The nanobody covers a largely helical patch, edged by a strand and loops, on a pyruvate/ketoisovalerate oxidoreductase catalytic domain-containing protein from a Thermoproteota archaeon. All structures and binding effects here are predictions, not experimental findings.

Target sequence: MKPCSVVVCGVGGQGVLLLARTLAEAAFIEGLDVVQSEIHGLAQRGGAVVAHVRFGSRVHSPLVDPYKADLLLSLEALEALRNRVYAGRKTSVVCNMLILPPPSAAAMRMKIPKLDEIKEAFAHAKLFEYVEAQRIAGEKGLPQGANMVVLGFSFGLGLLPLSEKGLLEAIKTVVPDRYIEKNIELFNVGRKVAESRK

Starting nanobody: EVQLVESGGGLVQPGGSLRLSCAASGFTLSSYSMSWVRQAPGKGLEWVSYINHYNGRTNYADSVKGRFTISRDNSKNTLYLQMNSLRAEDTASYYCARTKGIFGDYTVWGQGTLVTVSS

Structure prediction before any mutation:
Amino acid sequence: MKPCSVVVCGVGGQGVLLLARTLAEAAFIEGLDVVQSEIHGLAQRGGAVVAHVRFGSRVHSPLVDPYKADLLLSLEALEALRNRVYAGRKTSVVCNMLILPPPSAAAMRMKIPKLDEIKEAFAHAKLFEYVEAQRIAGEKGLPQGANMVVLGFSFGLGLLPLSEKGLLEAIKTVVPDRYIEKNIELFNVGRKVAESRK
Amino acid sequence: EVQLVESGGGLVQPGGSLRLSCAASGFTLSSYSMSWVRQAPGKGLEWVSYINHYNGRTNYADSVKGRFTISRDNSKNTLYLQMNSLRAEDTASYYCARTKGIFGDYTVWGQGTLVTVSS
Repeated sequence: MKPCSVVVCGVGGQGVLLLARTLAEAAFIEGLDVVQSEIHGLAQRGGAVVAHVRFGSRVHSPLVDPYKADLLLSLEALEALRNRVYAGRKTSVVCNMLILPPPSAAAMRMKIPKLDEIKEAFAHAKLFEYVEAQRIAGEKGLPQGANMVVLGFSFGLGLLPLSEKGLLEAIKTVVPDRYIEKNIELFNVGRKVAESRK
Repeated sequence: EVQLVESGGGLVQPGGSLRLSCAASGFTLSSYSMSWVRQAPGKGLEWVSYINHYNGRTNYADSVKGRFTISRDNSKNTLYLQMNSLRAEDTASYYCARTKGIFGDYTVWGQGTLVTVSS
């Protein structure tokens, strides 16, 4: 299996690292080689969070090269733009339909791009899809579970070379025991949203 | 009460072998993914080895591949680390830890057991 390179990004507190660890664990469960690198912004709270996950039959480097991501998963739309460098012509981009402007943007009166402008910035990519993961997770009673909605949506679009069973077992491994059932529910809701768009 | 207790450390010559044990109590070892982590004197923590609870697949740090083997005995609720071809740079306190996956957080730690590799 050729290496699959995934960049996961968002803002602190959105579960970027949990999503990355879920992907890594699923790949490991399926017998693949897997490496991961976590890149934190300098801001203490609410800052940029990026994780790189690469998996396949043989993987040597944890970092995704510019333009070489197979999948860019973003839990926040401005962070998708910040990580645009990883998206090339073969990259699929899945983005939570959410903008969380940094506090400095308001103080400096900076223009925040609209969602359509952000989507246009990825016109070169193979695919760009928004999902209303924050709203869906909130309606299901676990707003911090938007990451699992994004994961399920990406799986349902056929963008992950990982089995559903491997992903579900990974969720059971990485998520605190009391939240496993709700996170699986959110994964399944995300998957069904993707299926309804086909 | 959840506990992990390591044992089997000691002084060993380069090229020698040791087997570390990690006795778990208060939980079923086979229900959780586990790691060995070490800390050399004056250094930070270094991940050594991992075993996934679902399928038993193992992984190792490059520095120990081919020399160390993680295993478990579910009937004794005990995790093991077989360390062969020991080198001076393997000198460290060794900890077993319950983990939330290969890159996940460690949720329960043992007290550690000291391994000294010296002539």

Numbering is sequential along each chain rather than by an antibody scheme. One target helix presents R21, A24, E25, F28 and I29, flanked by the V34–Q36 strand and the stretch from K165 to D177.

In the binder's CDR2, Y50 and N52 hydrogen-bond to target E25 and join R57 and N59 around target F28. From CDR3, I102 and F103 lie against the same helix, while K100 and D105 form salt bridges with target D177 and R21, respectively. This design is the first baseline, meaning the best so far, on which each step is built.

## Step 1: G101S+F103V

The complex with the G101S+F103V variant is predicted to be far weaker than the baseline's. Binder G101 only grazes target E25 and T173, whereas F103 rests against target A24 and the strand. The variant cannot be placed reliably. Valine may be too short to replace the ring, or serine may crowd the loop.

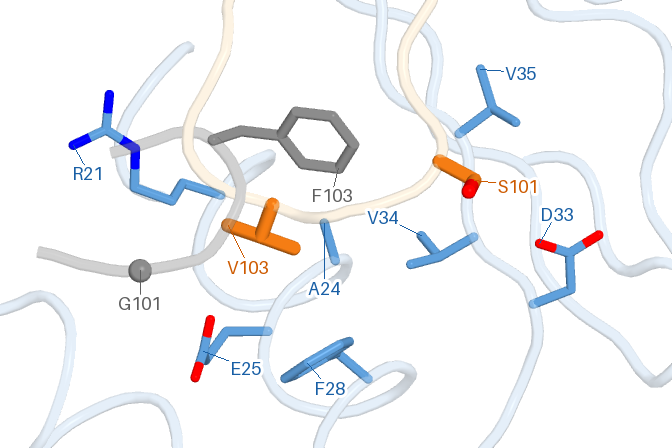
G101S+F103V, with old side chains in gray, new ones in orange, and target residues including R21, A24, E25 and V34 in blue. In every panel, a dashed line is a polar contact in that particular model; the text follows the consensus of the predictions, so the two can differ.

## Step 2: N52F+I102P

The N52F+I102P variant should bind much less tightly than the baseline. Both original residues hydrogen-bond to target E25, I102 through its backbone. No dependable pose emerges, but phenylalanine has no side-chain donor and proline no backbone NH, so either could deprive that carboxylate of a partner.

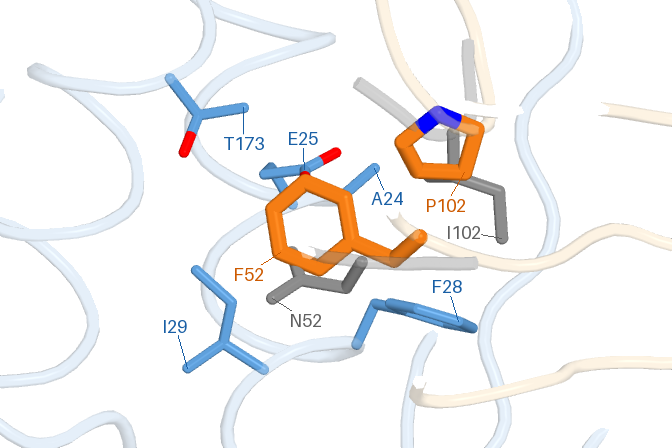
N52F+I102P beside target A24, E25, F28 and I29.

## Step 3: Y50F+I102Y

Introducing Y50F+I102Y sharply lowers predicted affinity. In the baseline, both positions touch target F28 and bond to E25; their new contacts are uncertain. Phenylalanine lacks the hydroxyl that suits a glutamate, and tyrosine at 102 may be too bulky beside F28.

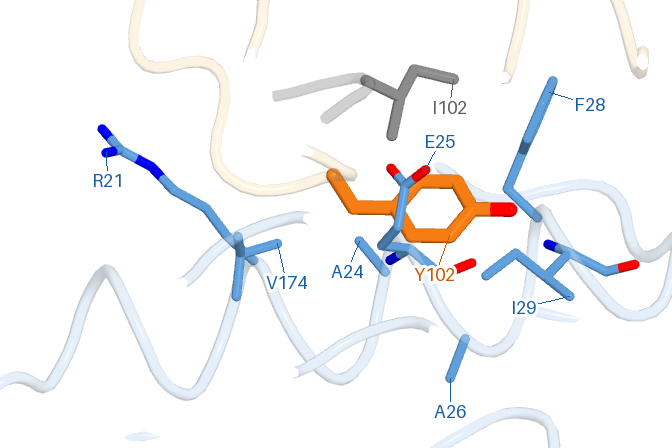
I102Y overlaid on the baseline pose, near target A24, E25 and F28.

## Step 4: H53E+I102L

The modelled complex with H53E+I102L is much weaker than the baseline's, and its geometry is unresolved. Binder H53 lies against target T173, and a glutamate there might be repelled by nearby target E169. Leucine keeps position 102 hydrophobic, but its different branching may fit target F28 less well.

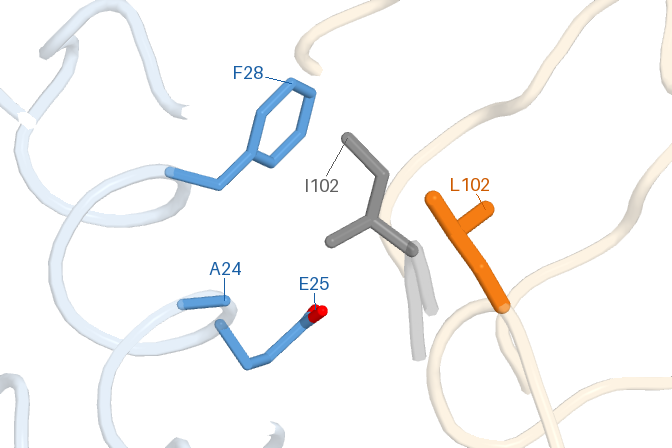
I102L overlaid on the baseline pose, with target A24, E25 and F28.

## Step 5: F103N+G104D

The F103N+G104D variant is expected to bind far more weakly than the baseline. Asparagine gives up the ring that covers the target strand. Aspartate might seem a good partner for target R21, which G104 brushes, but replacing glycine also restricts the backbone. Without a trustworthy pose, either explanation remains possible.

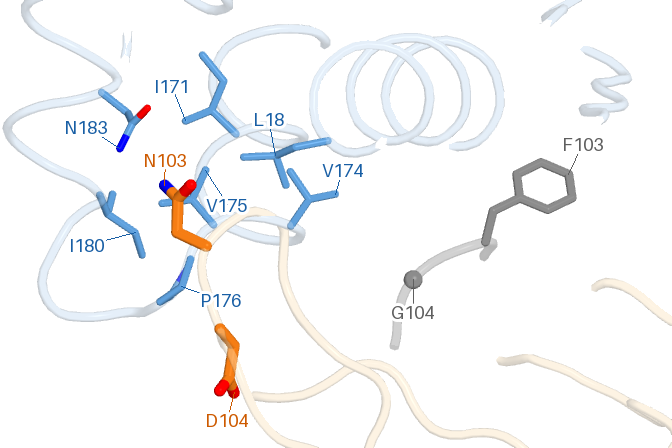
F103N+G104D superimposed on the baseline pose, with target V174, V175 and P176.

## Step 6: S33G+F103L

Introducing S33G+F103L causes a large drop in computed affinity. Binder S33 only skims target E25 and T173, so the loss of F103's broad contact is the likelier cause, though the variant has no settled placement. Hydrophobicity alone may not substitute for a flat ring.

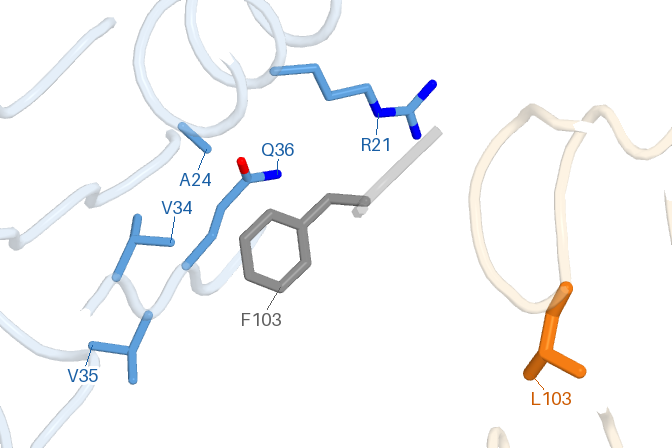
F103L overlaid on the baseline pose, with target R21, A24 and V34–Q36.

## Step 7: R57M+F103W

The target is predicted to hold R57M+F103W far less tightly than the baseline. Binder R57 hydrogen-bonds to the backbone of target F28 and L32, which methionine's side chain cannot do. Tryptophan keeps 103 aromatic but may be too large beside the strand. The new contacts cannot be assigned.

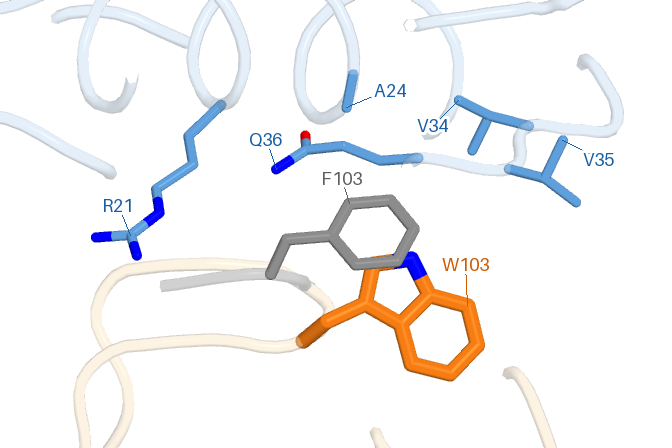
F103W superimposed on the baseline pose, beside target R21, A24 and V34–Q36.

## Step 8: Y50F+Y54F

The Y50F+Y54F variant should bind much more weakly than the baseline. Only the hydroxyls are removed, yet no convincing pose remains. Y50 hydrogen-bonds to target E25 and Y54 to target K165, suggesting that at least one hydroxyl contributes something its ring cannot.

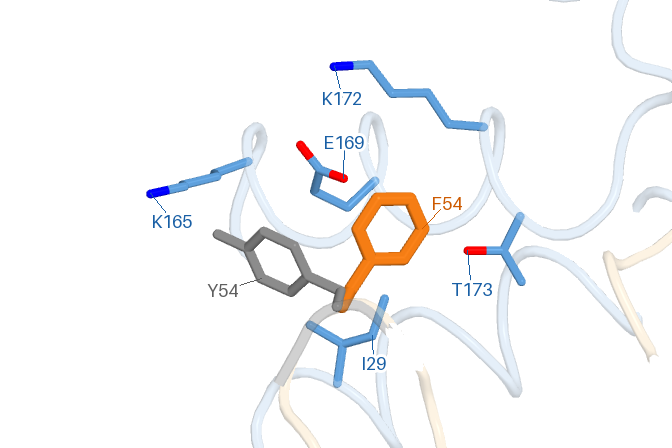
Y54F overlaid on the baseline pose, near target I29, K165 and E169.

## Step 9: S33A+H53Y

Introducing S33A+H53Y raises predicted affinity. Y53 keeps histidine's contact with target T173 and adds a hydrogen bond to E169. A33 still grazes T173 but no longer E25, and binder Y54 loses its hydrogen bond to target K165 while staying against it. The gain could come from the new bond, the alanine or both. Both mutations enter the baseline.

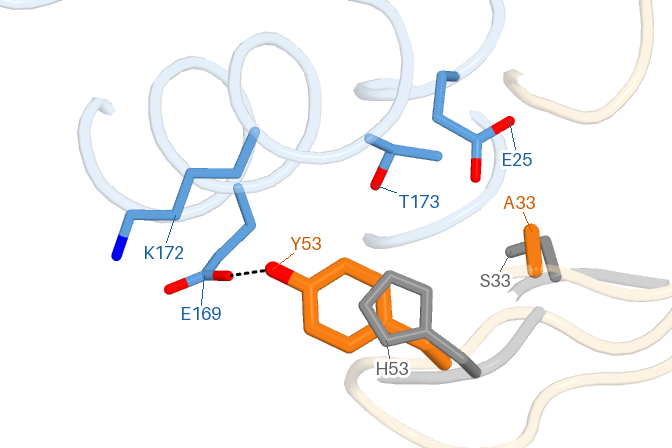
S33A+H53Y with target E25, E169, K172 and T173.

## Step 10: Y50R+R57W

The complex with Y50R+R57W is computed to be far weaker than the new baseline's. Arginine could in principle pair with target E25, but it sacrifices Y50's ring against F28. Tryptophan is unlikely to reproduce R57's bonds to the target backbone. No reliable arrangement is found to test either idea.

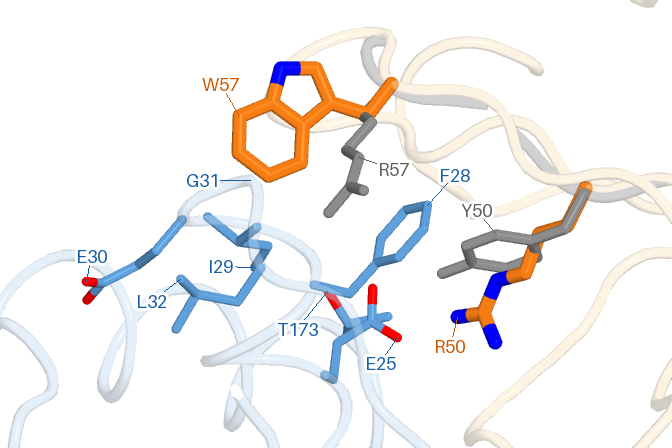
Y50R+R57W overlaid on the baseline pose, with target E25, F28, G31 and L32.

## Step 11: Y53S+Y54F

The Y53S+Y54F variant should bind far less well than the baseline, and its placement is uncertain. Serine is probably too short to reach target E169, while phenylalanine removes the hydroxyl from a ring lying against target I29, K165 and E169. Y54F has now featured in two large losses, though never alone.

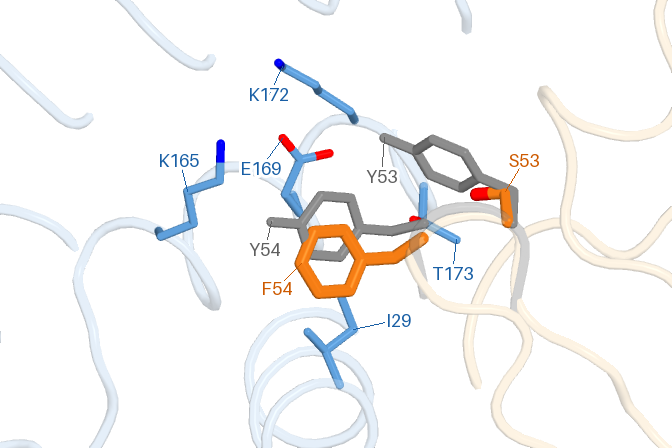
Y53S+Y54F superimposed on the baseline pose, near target I29, K165, E169 and T173.

## Step 12: N52S+Y53S

Introducing N52S+Y53S greatly reduces expected affinity. In the baseline, N52 bonds to target E25 and touches F28, while Y53 bonds to target E169. Serines can hydrogen-bond too, but may not span these distances. The variant gives no clear pose in which to check.

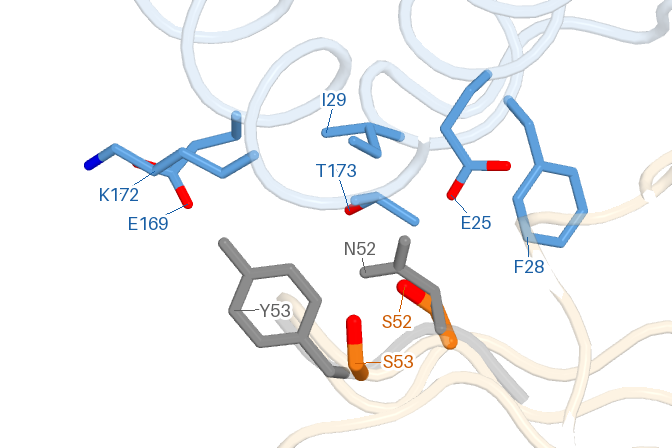
N52S+Y53S beside target E25, F28, E169 and T173.

## Step 13: N52L+Y53S

The predicted complex with N52L+Y53S is much looser than the baseline's, with no well-defined geometry. Leucine is close to asparagine in size but cannot hydrogen-bond to target E25. That suggests polarity matters at 52, although the accompanying Y53S prevents a clean attribution.

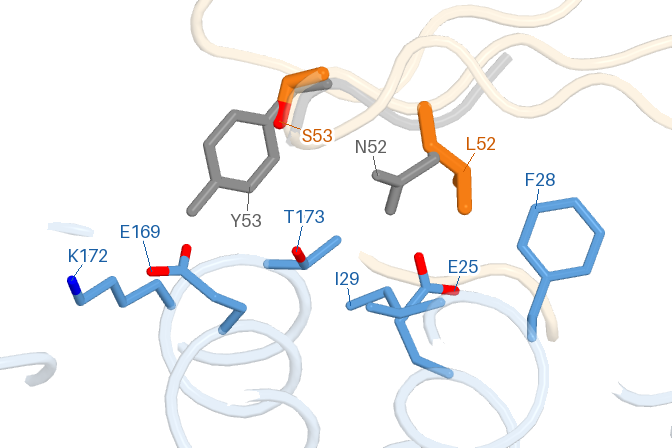
N52L+Y53S overlaid on the baseline pose, with target E25, F28, E169 and T173.

## Step 14: S31E+A33N

The S31E+A33N variant is expected to bind far less tightly than the baseline. Binder S31 has no persistent target contact, A33 merely brushes target T173, and the variant cannot be positioned with confidence. The contacts do not explain so large a loss; perhaps position 33 has little room.

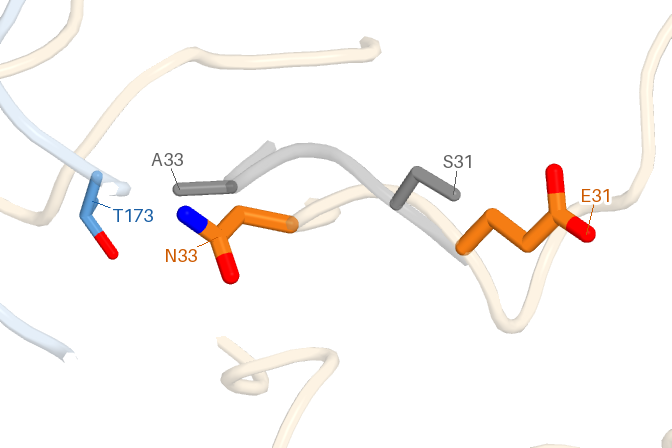
S31E+A33N with target T173.

## Step 15: Y53V+K100R

Introducing Y53V+K100R cuts modelled affinity steeply and leaves the pose in doubt. K100 lies along target V174, hydrogen-bonds to the V175 backbone and pairs with D177. Arginine keeps the charge, but its broader tip may not fit that arrangement. Valine also cannot make Y53's bond to target E169.

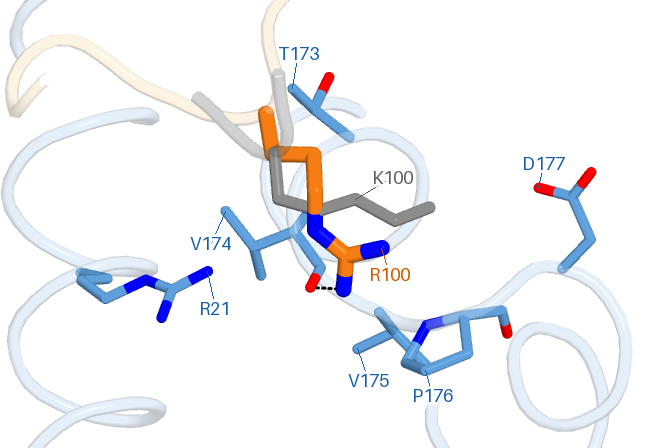
K100R beside target V174, V175, P176 and D177.

## Step 16: Y54T+F103Q

The target is predicted to bind Y54T+F103Q much more weakly than the baseline. One lost ring lies against target I29, K165 and E169, the other against A24 and the strand. Smaller polar residues probably cover these surfaces poorly, though their actual contacts are unresolved.

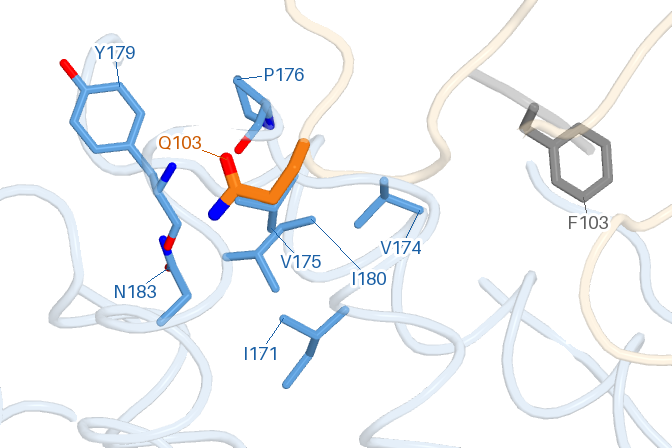
F103Q superimposed on the baseline pose, with target V174, V175, P176 and Y179.

## Step 17: N52K+R57L

The N52K+R57L variant should bind far less tightly than the baseline, and it finds no credible pose. Lysine complements target E25 in charge but may be too long for asparagine's place. Leucine could still touch target F28, but its side chain cannot replace R57's hydrogen bonds.

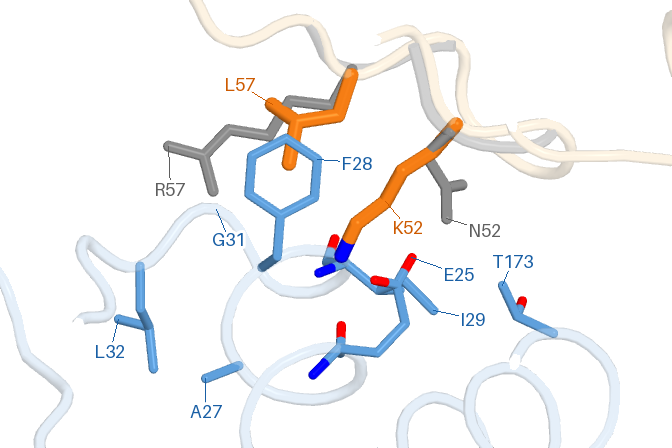
N52K+R57L overlaid on the baseline pose, near target E25, F28, G31 and L32.

## Step 18: S31D+Y53S

Introducing S31D+Y53S increases predicted affinity, and both mutations are kept. The contacts do not account for this: D31, like S31, has no lasting target contact, while S53 gives up the bond to target E169 and only grazes T173. Longer-range electrostatics or loop shape may contribute.

Serine at 53 is evidently tolerated here. That points toward the mutations at 52 and 54 as the trouble in steps 11 to 13, unless D31 is compensating for it.

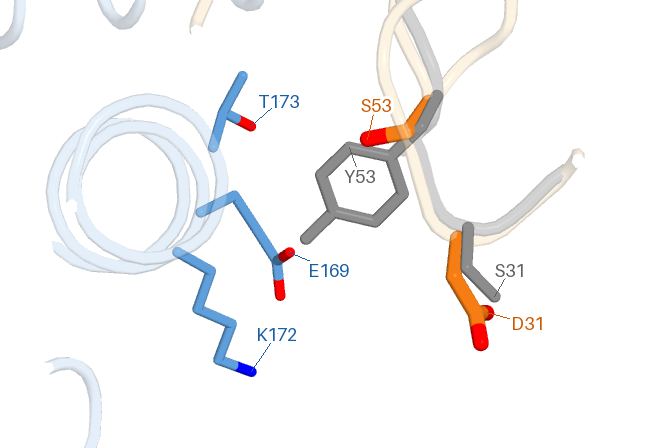
S31D+Y53S with target E169, K172 and T173.

## The resulting design

The best design comes from step 18 and carries S31D+S33A+H53S relative to the start. It is predicted to bind far better than the starting nanobody, with moderate confidence in the modelled interface. The central contacts survive, and binder Y32 now lies against target D177 and hydrogen-bonds to it.

Final nanobody: EVQLVESGGGLVQPGGSLRLSCAASGFTLSDYAMSWVRQAPGKGLEWVSYINSYNGRTNYADSVKGRFTISRDNSKNTLYLQMNSLRAEDTASYYCARTKGIFGDYTVWGQGTLVTVSS

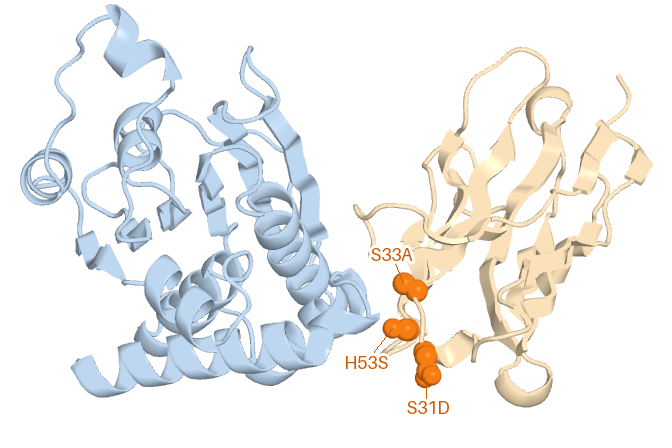
The whole final complex, with the target in pale blue, the binder in pale orange and the side chains changed by S31D+S33A+H53S as orange spheres.

## What this target wants

The predictions favor a binder organized around target E25 and F28, giving the carboxylate hydrogen-bond donors and surrounding the ring. Tyrosine at binder position 50, asparagine at 52 and isoleucine at 102, with its backbone NH, each do both jobs. Arginine at 57 and asparagine at 55 bond to the neighboring target backbone, while N59 adds contact with F28.

On the flanks, the models favor phenylalanine at binder position 103 against target A24 and the strand, and tyrosine at 54 against target I29, K165 and E169. Lysine at 100 and aspartate at 105 complement the charges of target D177 and R21.

The predicted gains come at the edge, at binder positions 31, 33 and 53. The best combination is aspartate, alanine and serine, respectively, although tyrosine also serves at 53. Even here, other substitutions appear in large losses.

Because mutations come in pairs, individual preferences remain inferences. Still, every step that alters binder position 50, 52, 54, 57, 100, 102 or 103 is predicted to bind far worse. The predictions therefore argue against removing donors, resizing rings or trusting conservative-looking swaps at these positions, and favor keeping this core intact while varying its edge.